The target is a TetR/AcrR family transcriptional regulator from Acetobacteraceae.

Target sequence: MRDLAELLELGDEEHPPSERKLQILTVACRLFATKGFDGASMRDIAEECGISKATLYHHFPDKNAILRLVSMGTTKSIYLHIAAHDNPALPPMDRLKVFMVETARFFEKFRWAWLASAAMFWNDPQVRRRKQRLEWRDKYEAVLRDILRAAVENGDMREDLDIALAGRLVSSATNWLTRWYSPGGPLTAVQIVEQFHDMIVGGFQKPR

Starting binder: SDSEEKMEEDLRKMFDLFGPMGRYILKKNKNDPEKAAQSLSLLGPLFESMLESILSSGDDDDDFSFFF

Co-folded model of the target and the binder:
Amino acid sequence: MRDLAELLELGDEEHPPSERKLQILTVACRLFATKGFDGASMRDIAEECGISKATLYHHFPDKNAILRLVSMGTTKSIYLHIAAHDNPALPPMDRLKVFMVETARFFEKFRWAWLASAAMFWNDPQVRRRKQRLEWRDKYEAVLRDILRAAVENGDMREDLDIALAGRLVSSATNWLTRWYSPGGPLTAVQIVEQFHDMIVGGFQKPR
Amino acid sequence: SDSEEKMEEDLRKMFDLFGPMGRYILKKNKNDPEKAAQSLSLLGPLFESMLESILSSGDDDDDFSFFF
């Protein structure tokens, strides 16, 4: 409950959700994560919140409206989280480690919002093209692009490195954890990402 | 088409990225085959995720994409 409230407070300072909306969002995300999006009904959400269906529908016309708000807040919040932790004064490969690790920390902390956002991405082509999401996504990716460019310029990575594909590799190692990461295994998402960073550093140094 | 040629080039470059990572894992763990196997097993899911990223980037993507 509190984790989702923190996520949404970081996402929109001018128009934060009301206390009632935050309660509904918190319950809905937990139900989506435990029962699946299709398996959770508006009635289930209302019952868990202790409100009437009429009261719930006053705030949200359907489950997709709930999920859209969570998804948009998640995209903005990951950018703000990364921007707050990035330090351009650090060596570029240390900046990369912070970028990867803090992305993984964000997703571990906000796992329900992460899973909900991934489900919308895979099942709704219109979400992929939504302008507001694309603007925050572009800001997030620009941080990564700047780090990788600085690494090449600093001699940390080979000069023939395709920065666009290196960015996809880093994003695949962090953002796409939903495709293969399971909590409760022997490694946390952060530990897995630390291994990916080590492999990237060791694999992409300039020949000696 | 131009889109097909770019995808083929991106796939080729993707294989070129993974080779050095695999060699690094083998070198780092040359005396510990169990550790080498554990580390190499992480490359499979990473490769699949990157492939999905490339294949899903057709209409509206530029150099790379983040899906949230």
């Amino acid at each position: 409950m509190r984790d989702l409230a923190e996520l949404l407070e970081l996402g929109d300072e001018e128009h934060p959700p009301s206390e009632r909306k935050l309660q509904i969002l918190t319950v809905a995300c937990r139900l989506f994560a435990t029962k699946g999006f299709d398996g959770a009904s508006m009635r289930d959400i209302a019952e868990e919140c202790g409100i009437s269906k009429a009261t719930l529908y006053h705030h949200f016309p359907d489950k997709n409206a709930i999920l859209r708000l969570v998804s948009m807040g998640t995209t903005k919040s990951i950018y703000l989280h990364i921007a707050a932790h990035d330090n351009p004064a650090l060596p570029p490969m240390d900046r990369l480690k912070v970028f990867m690790v803090e992305t993984a920390r964000f997703f571990e902390k906000f796992r329900w919002a992460w899973l909900a956002s991934a489900a919308m991405f895979w099942n709704d082509p219109q979400v992929r093209r939504r302008k507001q999401r694309l603007e925050w996504r572009d800001k997030y990716e620009a941080v990564l692009r700047d780090i990788l460019r600085a690494a090449v310029e600093n001699g940390d990575m080979r000069e023939d490195l395709d920065i666009a594909l290196a960015g996809r590799l880093v994003s695949s190692a962090t953002n796409w954890l939903t495709r293969w990461y399971s909590p409760g295994g022997p490694l946390t998402a952060v530990q897995i990402v630390e291994q990916f960073h080590d492999m990237i550093v060791g694999g992409f140094q300039k020949p000696r | 088409s131009d889109s097909e040629e770019k995808m083929e080039e991106d796939l080729r470059k993707m294989f070129d990225l993974f080779g050095p990572m695999g060699r690094y894992i083998l070198k780092k763990n040359k005396n510990d085959p169990e550790k080498a196997a554990q580390s190499l097993s992480l490359l499979g899911p990473l490769f699949e995720s990157m492939l999905e990223s490339i294949l899903s980037s057709g209409d509206d993507d530029d150099d790379f994409s983040f899906f949230f």

All structures and binding changes here are computer predictions, not measurements.

## Design 1: Ser56 to Val, Phe67 to Trp

Binder Ser56, in helix 2, grazes the target's Trp176. Phe67, in the binder's tail, contacts Ala118, Phe121, Asn175 and Trp176, with a backbone hydrogen bond to Arg133. These changes likely make the binder neither tighter nor looser. Val56 finds no lasting partner, and Trp67 keeps only Ala118, Phe121 and Asn175, so the larger ring seems to add little. The starting binder remains the template, the design that new changes build on.

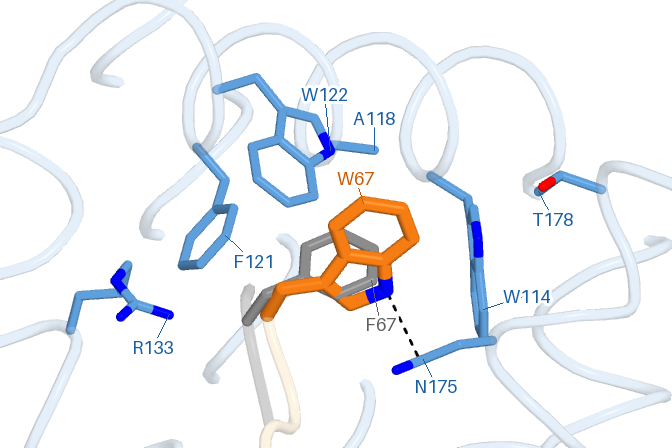
Phe67 to Trp near target Ala118, Phe121 and Asn175, with the old side chain gray, the new one orange and target residues blue. Dashes in these pictures mark polar contacts in a single prediction; the description keeps to bonds found in a majority of the models.

## Design 2: Pro20 to Ala

Binder Pro20, in helix 1, rests against the target's Gly203. The predicted verdict on alanine is beneficial, and this becomes the template. Ala20 touches the same glycine, so contacts don't explain the gain. Proline lacks the backbone NH that helices use for hydrogen bonding, and alanine may steady the helix while still fitting a close approach.

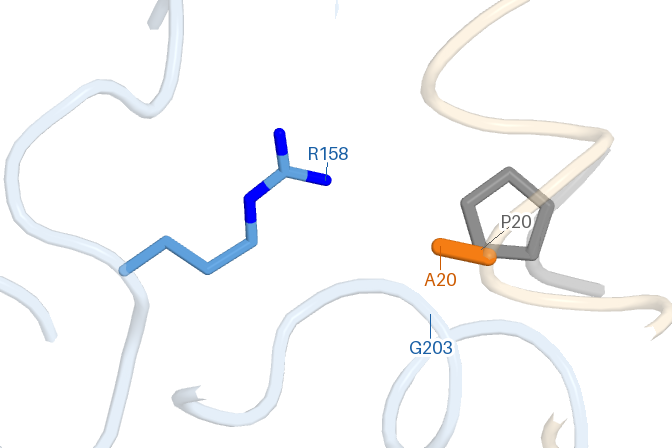
Pro20 to Ala beside target Gly203 and Arg158.

## Design 3: Pro45 to Gln, Phe64 to Tyr

Binder Pro45, in helix 2, touches the target's Trp180. Phe64, in the tail, lies against Glu141, Leu144, Arg145, Ala164 and Gly167, with a backbone hydrogen bond to Ser171. With both changes, the modelled binder appears to outbind the template, and replaces it. Gln45 adds a hydrogen bond to Trp180, while Tyr64 trades the old site for Arg168. Removing another helical proline may help, but neither change is tested alone.

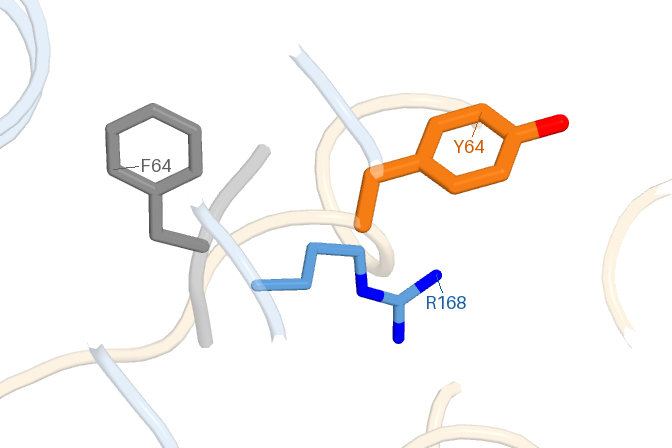
Phe64 to Tyr near target Arg168, with the old binder superimposed on the new pose.

## Design 4: Asp16 to Phe, Tyr64 to Trp

Binder Asp16, in helix 1, forms a salt bridge with the target's Arg158, and Tyr64 leans on Arg168. Incorporating these changes is not expected to alter affinity, so the template stays. Phe16 lies against Arg158, while Trp64 keeps Arg168, recovers much of Phe64's old site and hydrogen-bonds to Ala164's backbone. The extra burial may offset the lost salt bridge, or neither may matter much.

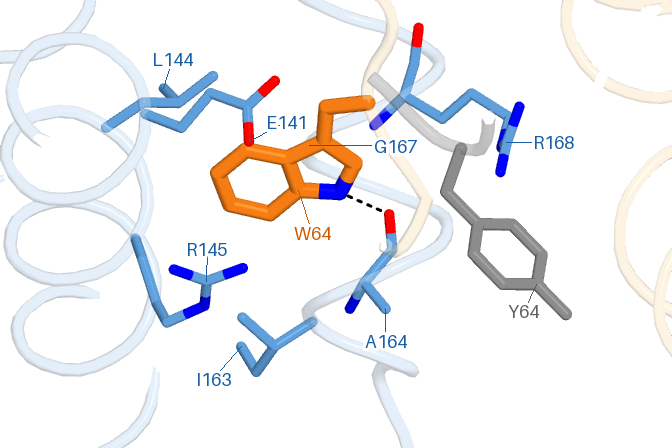
Tyr64 to Trp among target Glu141, Leu144, Arg145, Ala164 and Arg168.

## Design 5: Gln45 to Asp, Asp63 to Ser

Binder Gln45 touches and hydrogen-bonds to the target's Trp180, and the backbone of Asp63, in the tail, bonds to Arg168. This variant is predicted to bind about as well as the template, and is set aside. Asp45 preserves both interactions with Trp180, suggesting that either polar side chain can serve. Ser63 has no consistent partner, at no apparent cost.

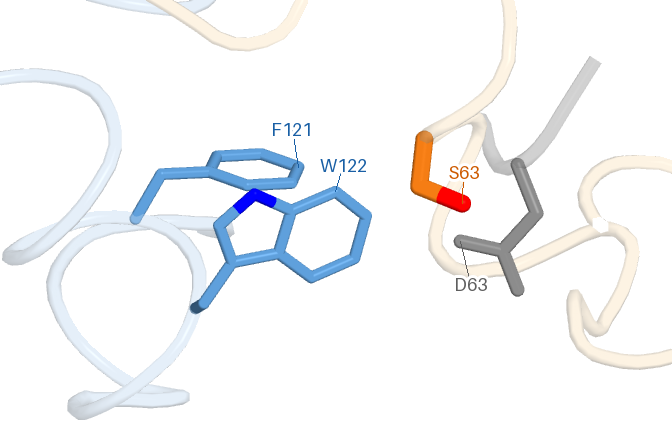
Asp63 to Ser, shown with target Phe121 and Trp122.

## Design 6: Ser39 to Arg, Ser49 to Ile

Both positions are in the binder's helix 2. Ser39 just brushes the target's Met199, while Ser49 contacts Trp176 and hydrogen-bonds to Arg179. The pair likely makes a tighter binder, which becomes the template. Arg39 reaches along Gln195 and Met199, and Ile49 sits against Trp176, Arg179 and Trp180.

A branched hydrocarbon between tryptophans plausibly outweighs the lost hydrogen bond and the loss of binder Glu52's salt bridge to Arg179, though the credit can't be split between the changes. The tail also settles differently, with Asp63 now by the target's Arg133 and Arg137.

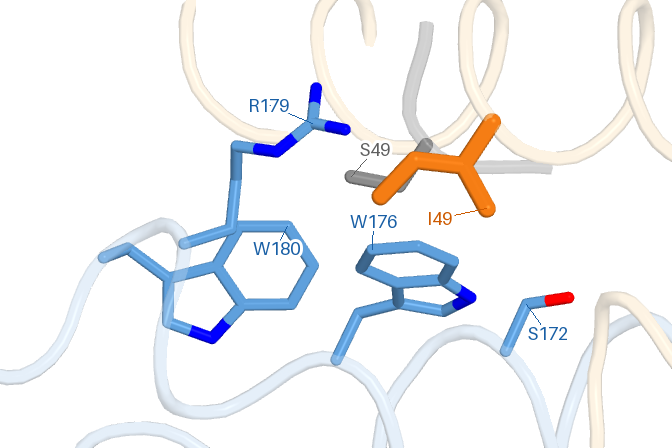
Ser49 to Ile against target Trp176, Arg179 and Trp180.

## Design 7: Tyr24 to Arg

Binder Tyr24, in helix 1, covers the target's Asp198, Met199 and Gly202 and hydrogen-bonds to Asp198. The computed verdict on arginine is detrimental, so tyrosine stays. Arg24 forms a salt bridge with Asp198 but leaves Met199, as does binder Leu42. An exposed charge pair is probably poor compensation for a ring that offers both a hydrogen bond and nonpolar cover.

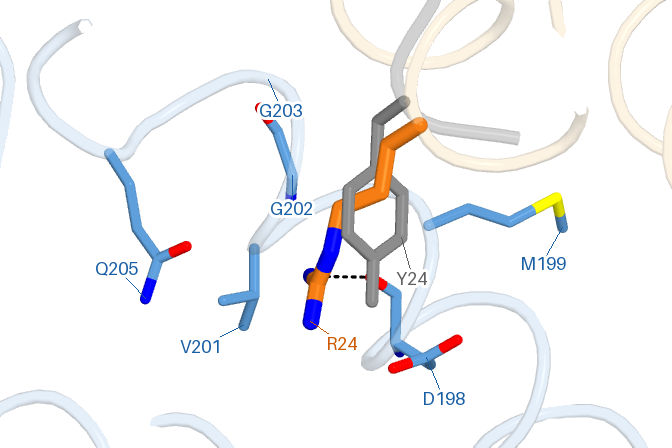
Tyr24 to Arg near target Asp198, Met199 and Gly202.

## Design 8: Leu46 to Met

Binder Leu46, in helix 2, nestles among the target's Leu169, Ser172, Ala173 and Phe196. With methionine in place, the binder is predicted to underperform the template, and leucine is kept. Met46 retains Leu169 and Phe196 but loses the two small residues. Both side chains are hydrophobic, so shape is the likely issue: branched leucine seems to fill this pocket better than a flexible, straight chain.

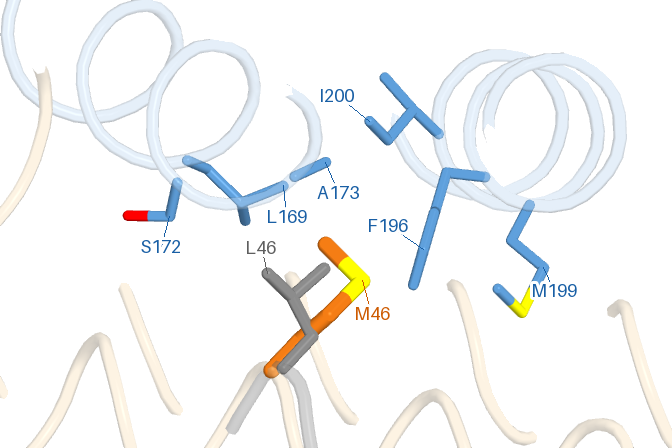
Leu46 to Met among target Leu169, Ser172, Ala173 and Phe196.

## Design 9: Ser65 to Pro, Phe67 to Pro

In the binder's tail, Ser65 hydrogen-bonds to the target's Ser172 and, through its backbone, Asn175. Phe67 contacts Ala118, Phe121, Trp122, Asn175 and Trp176. Incorporating both prolines should leave predicted affinity about the same, and the template stands. Pro65 moves onto Trp176, while Pro67 keeps only Ala118. The ring at 67 may be dispensable, although Pro65 could be compensating.

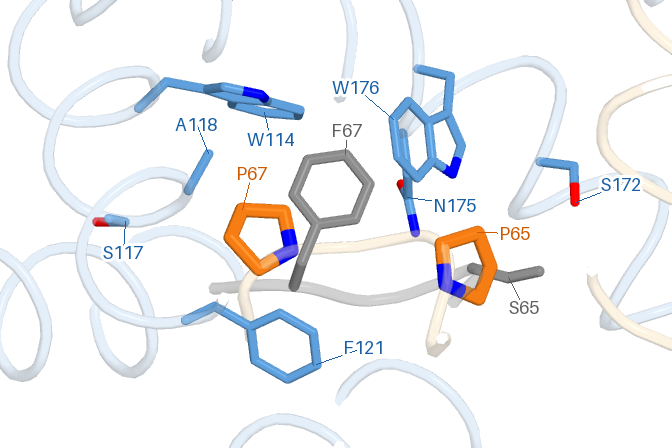
Ser65 to Pro and Phe67 to Pro near target Ala118, Phe121 and Trp176.

## Design 10: Phe67 to Asn

Here binder Phe67 alone changes, at its site by the target's Phe121, Trp122 and Trp176. The asparagine variant is expected to bind as well as the template, which is retained. Asn67 still touches Phe121 and Trp122 and hydrogen-bonds to Asn175's backbone. Despite its aromatic surroundings, this position apparently needs no ring.

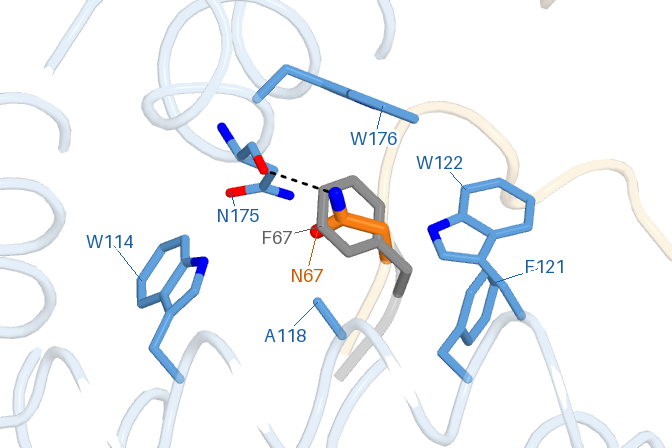
Phe67 to Asn near target Phe121, Trp122 and Asn175.

## Design 11: Leu17 to Glu, Met21 to Leu

These residues sit a turn apart in the binder's helix 1. Leu17 contacts the target's Arg158, Leu161 and Phe204, and Met21 spans Leu169, Met199, Ile200 and Gly203. The changes likely make a far looser binder and are dropped.

Glu17 gains a salt bridge to Arg158 and touches Leu165, but abandons Leu161 and Phe204, while binder Asp16 loses its own bridge to Arg158. Leu21 no longer reaches Leu169 or Met199. Charge beside a greasy patch and a shorter reach could both hurt, and their shares are unknown.

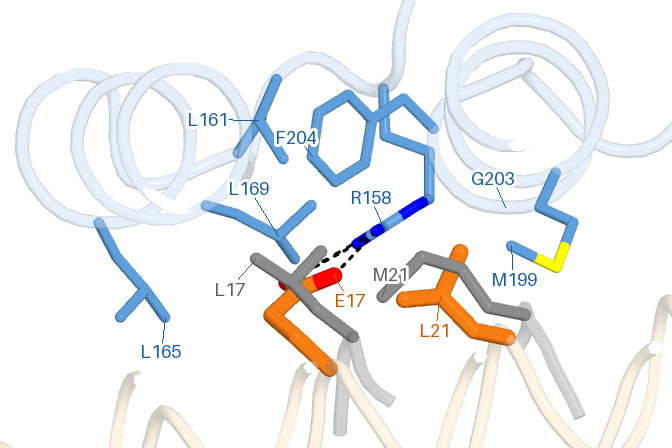
Leu17 to Glu and Met21 to Leu near target Arg158, Leu161, Leu169, Met199 and Phe204.

## Design 12: Asp63 to Leu

Binder Asp63 touches the target's Phe121 and forms salt bridges with Arg133 and Arg137. The predicted verdict on leucine is inconsequential, leaving the template as it is. Leu63 gives up the bridges and lies against Phe121 and Trp122. Since serine is also tolerated in an earlier template, this position probably contributes little.

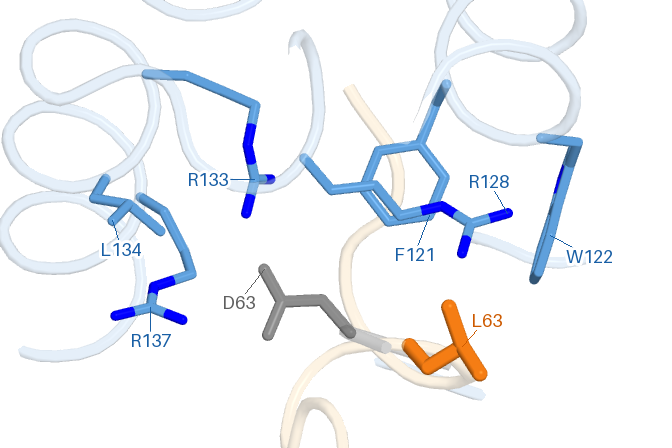
Asp63 to Leu near target Phe121, Trp122, Arg133 and Arg137.

## Design 13: Phe66 to Leu

Binder Phe66, in the tail, rests on the target's Thr75, Arg137 and Tyr140. With leucine in place, the modelled binder appears to match the template, which stays. Leu66 only skims its neighbors, including Arg137 and Glu141. Losing the ring's contacts at no clear cost suggests the tail is loosely held.

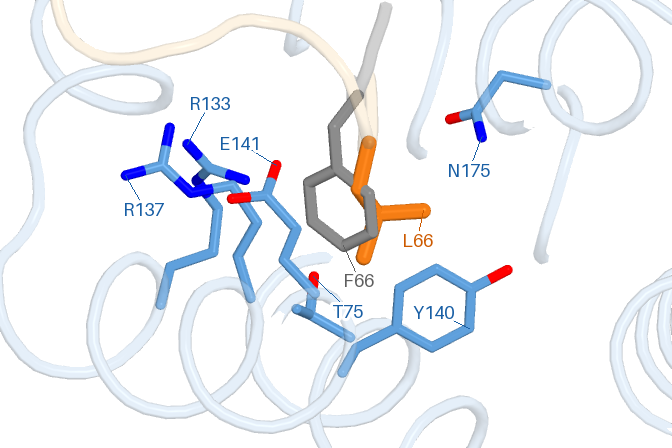
Phe66 to Leu near target Thr75, Arg137 and Tyr140.

## Design 14: Met14 to Asn, Ser65 to Pro

Binder Met14, in helix 1, grazes the target's Leu165, and Ser65 bonds to Ser172 and Asn175. Incorporating these changes is not predicted to shift affinity, and neither is kept. Asn14 stays marginal. Pro65 holds the backbone bond to Asn175 and meets Phe121 and Trp176, perhaps making up for the lost hydroxyl.

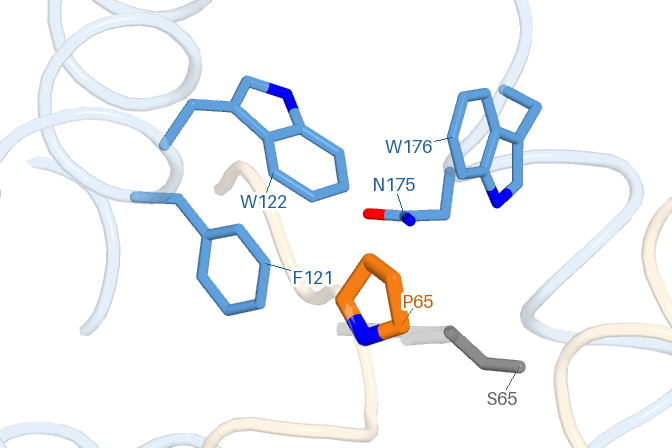
Ser65 to Pro near target Phe121, Asn175 and Trp176, with the old binder superimposed on the new pose.

## Design 15: Ser57 to Ala

Binder Ser57, in helix 2, makes only glancing contact with the target's Arg168. The alanine variant is expected to bind as well as the template, so serine remains. Ala57 is equally peripheral, suggesting the hydroxyl does little here.

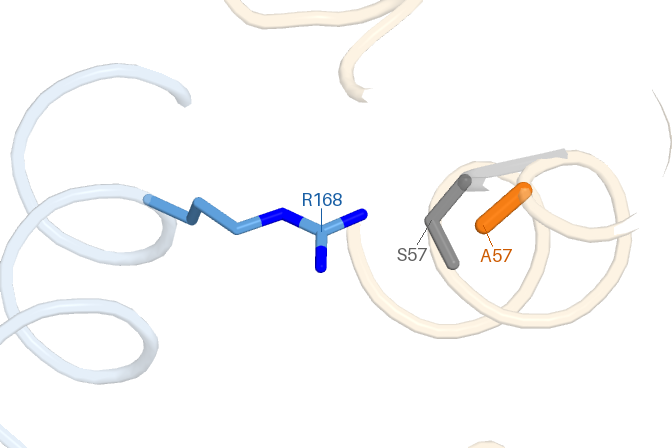
Ser57 to Ala beside target Arg168.

## Design 16: Met14 to Asn, Lys35 to Ala

Binder Met14 sits at the fringe of the target's Leu165, and Lys35, in helix 2, has no regular target partner. The pair likely leaves binding unchanged, and the template holds. Asn14 still just brushes Leu165 and Ala35 stays clear, so both probably lie outside the part of the interface that matters.

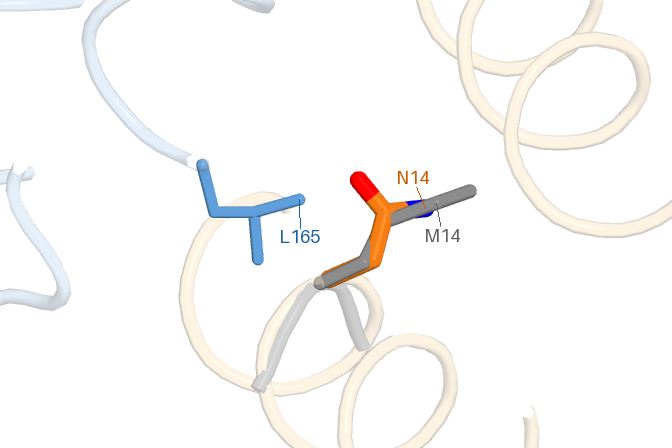
Met14 to Asn beside target Leu165.

## What this target wants

The best binder is design 6, predicted to bind far better than the start. It carries Pro20 to Ala, Ser39 to Arg, Pro45 to Gln, Ser49 to Ile and Phe64 to Tyr.

Final binder: SDSEEKMEEDLRKMFDLFGAMGRYILKKNKNDPEKAAQRLSLLGQLFEIMLESILSSGDDDDDYSFFF

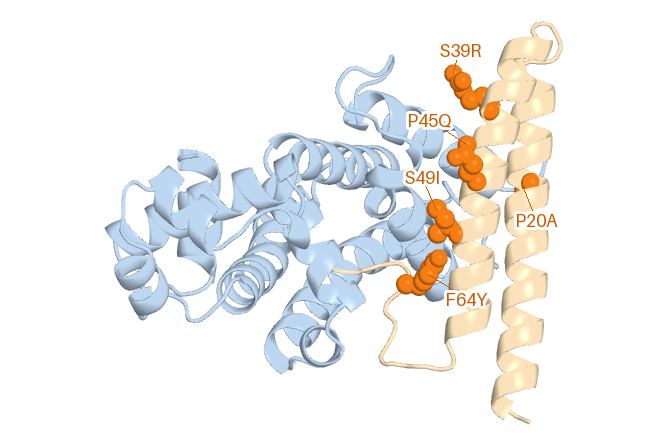
The final complex, with the target pale blue, the binder pale orange and the changed side chains as orange spheres.

The predictions favor two binder helices covering the target's hydrophobic surface around Leu169, Phe196, Met199 and Phe204. Helix 1 does best with Leu17 and the long Met21, judged as a pair, small helix-friendly Ala20 against the target's Gly203, and Tyr24 bridging Asp198 and Met199. Helix 2 favors branched Leu46 in its pocket. Its Ile49 against the target's tryptophans, long Arg39 and polar residue at 45 also look useful, though each arrives with a second change.

The models argue against restoring the helical prolines, trading nonpolar cover for salt bridges, and assuming that hydrophobic side chains are interchangeable in the core. Binder positions 14, 35, 56 and 57 tolerate the changes tried, as does the tail from 63 to 67, where even extensive modelled contacts say little about predicted affinity.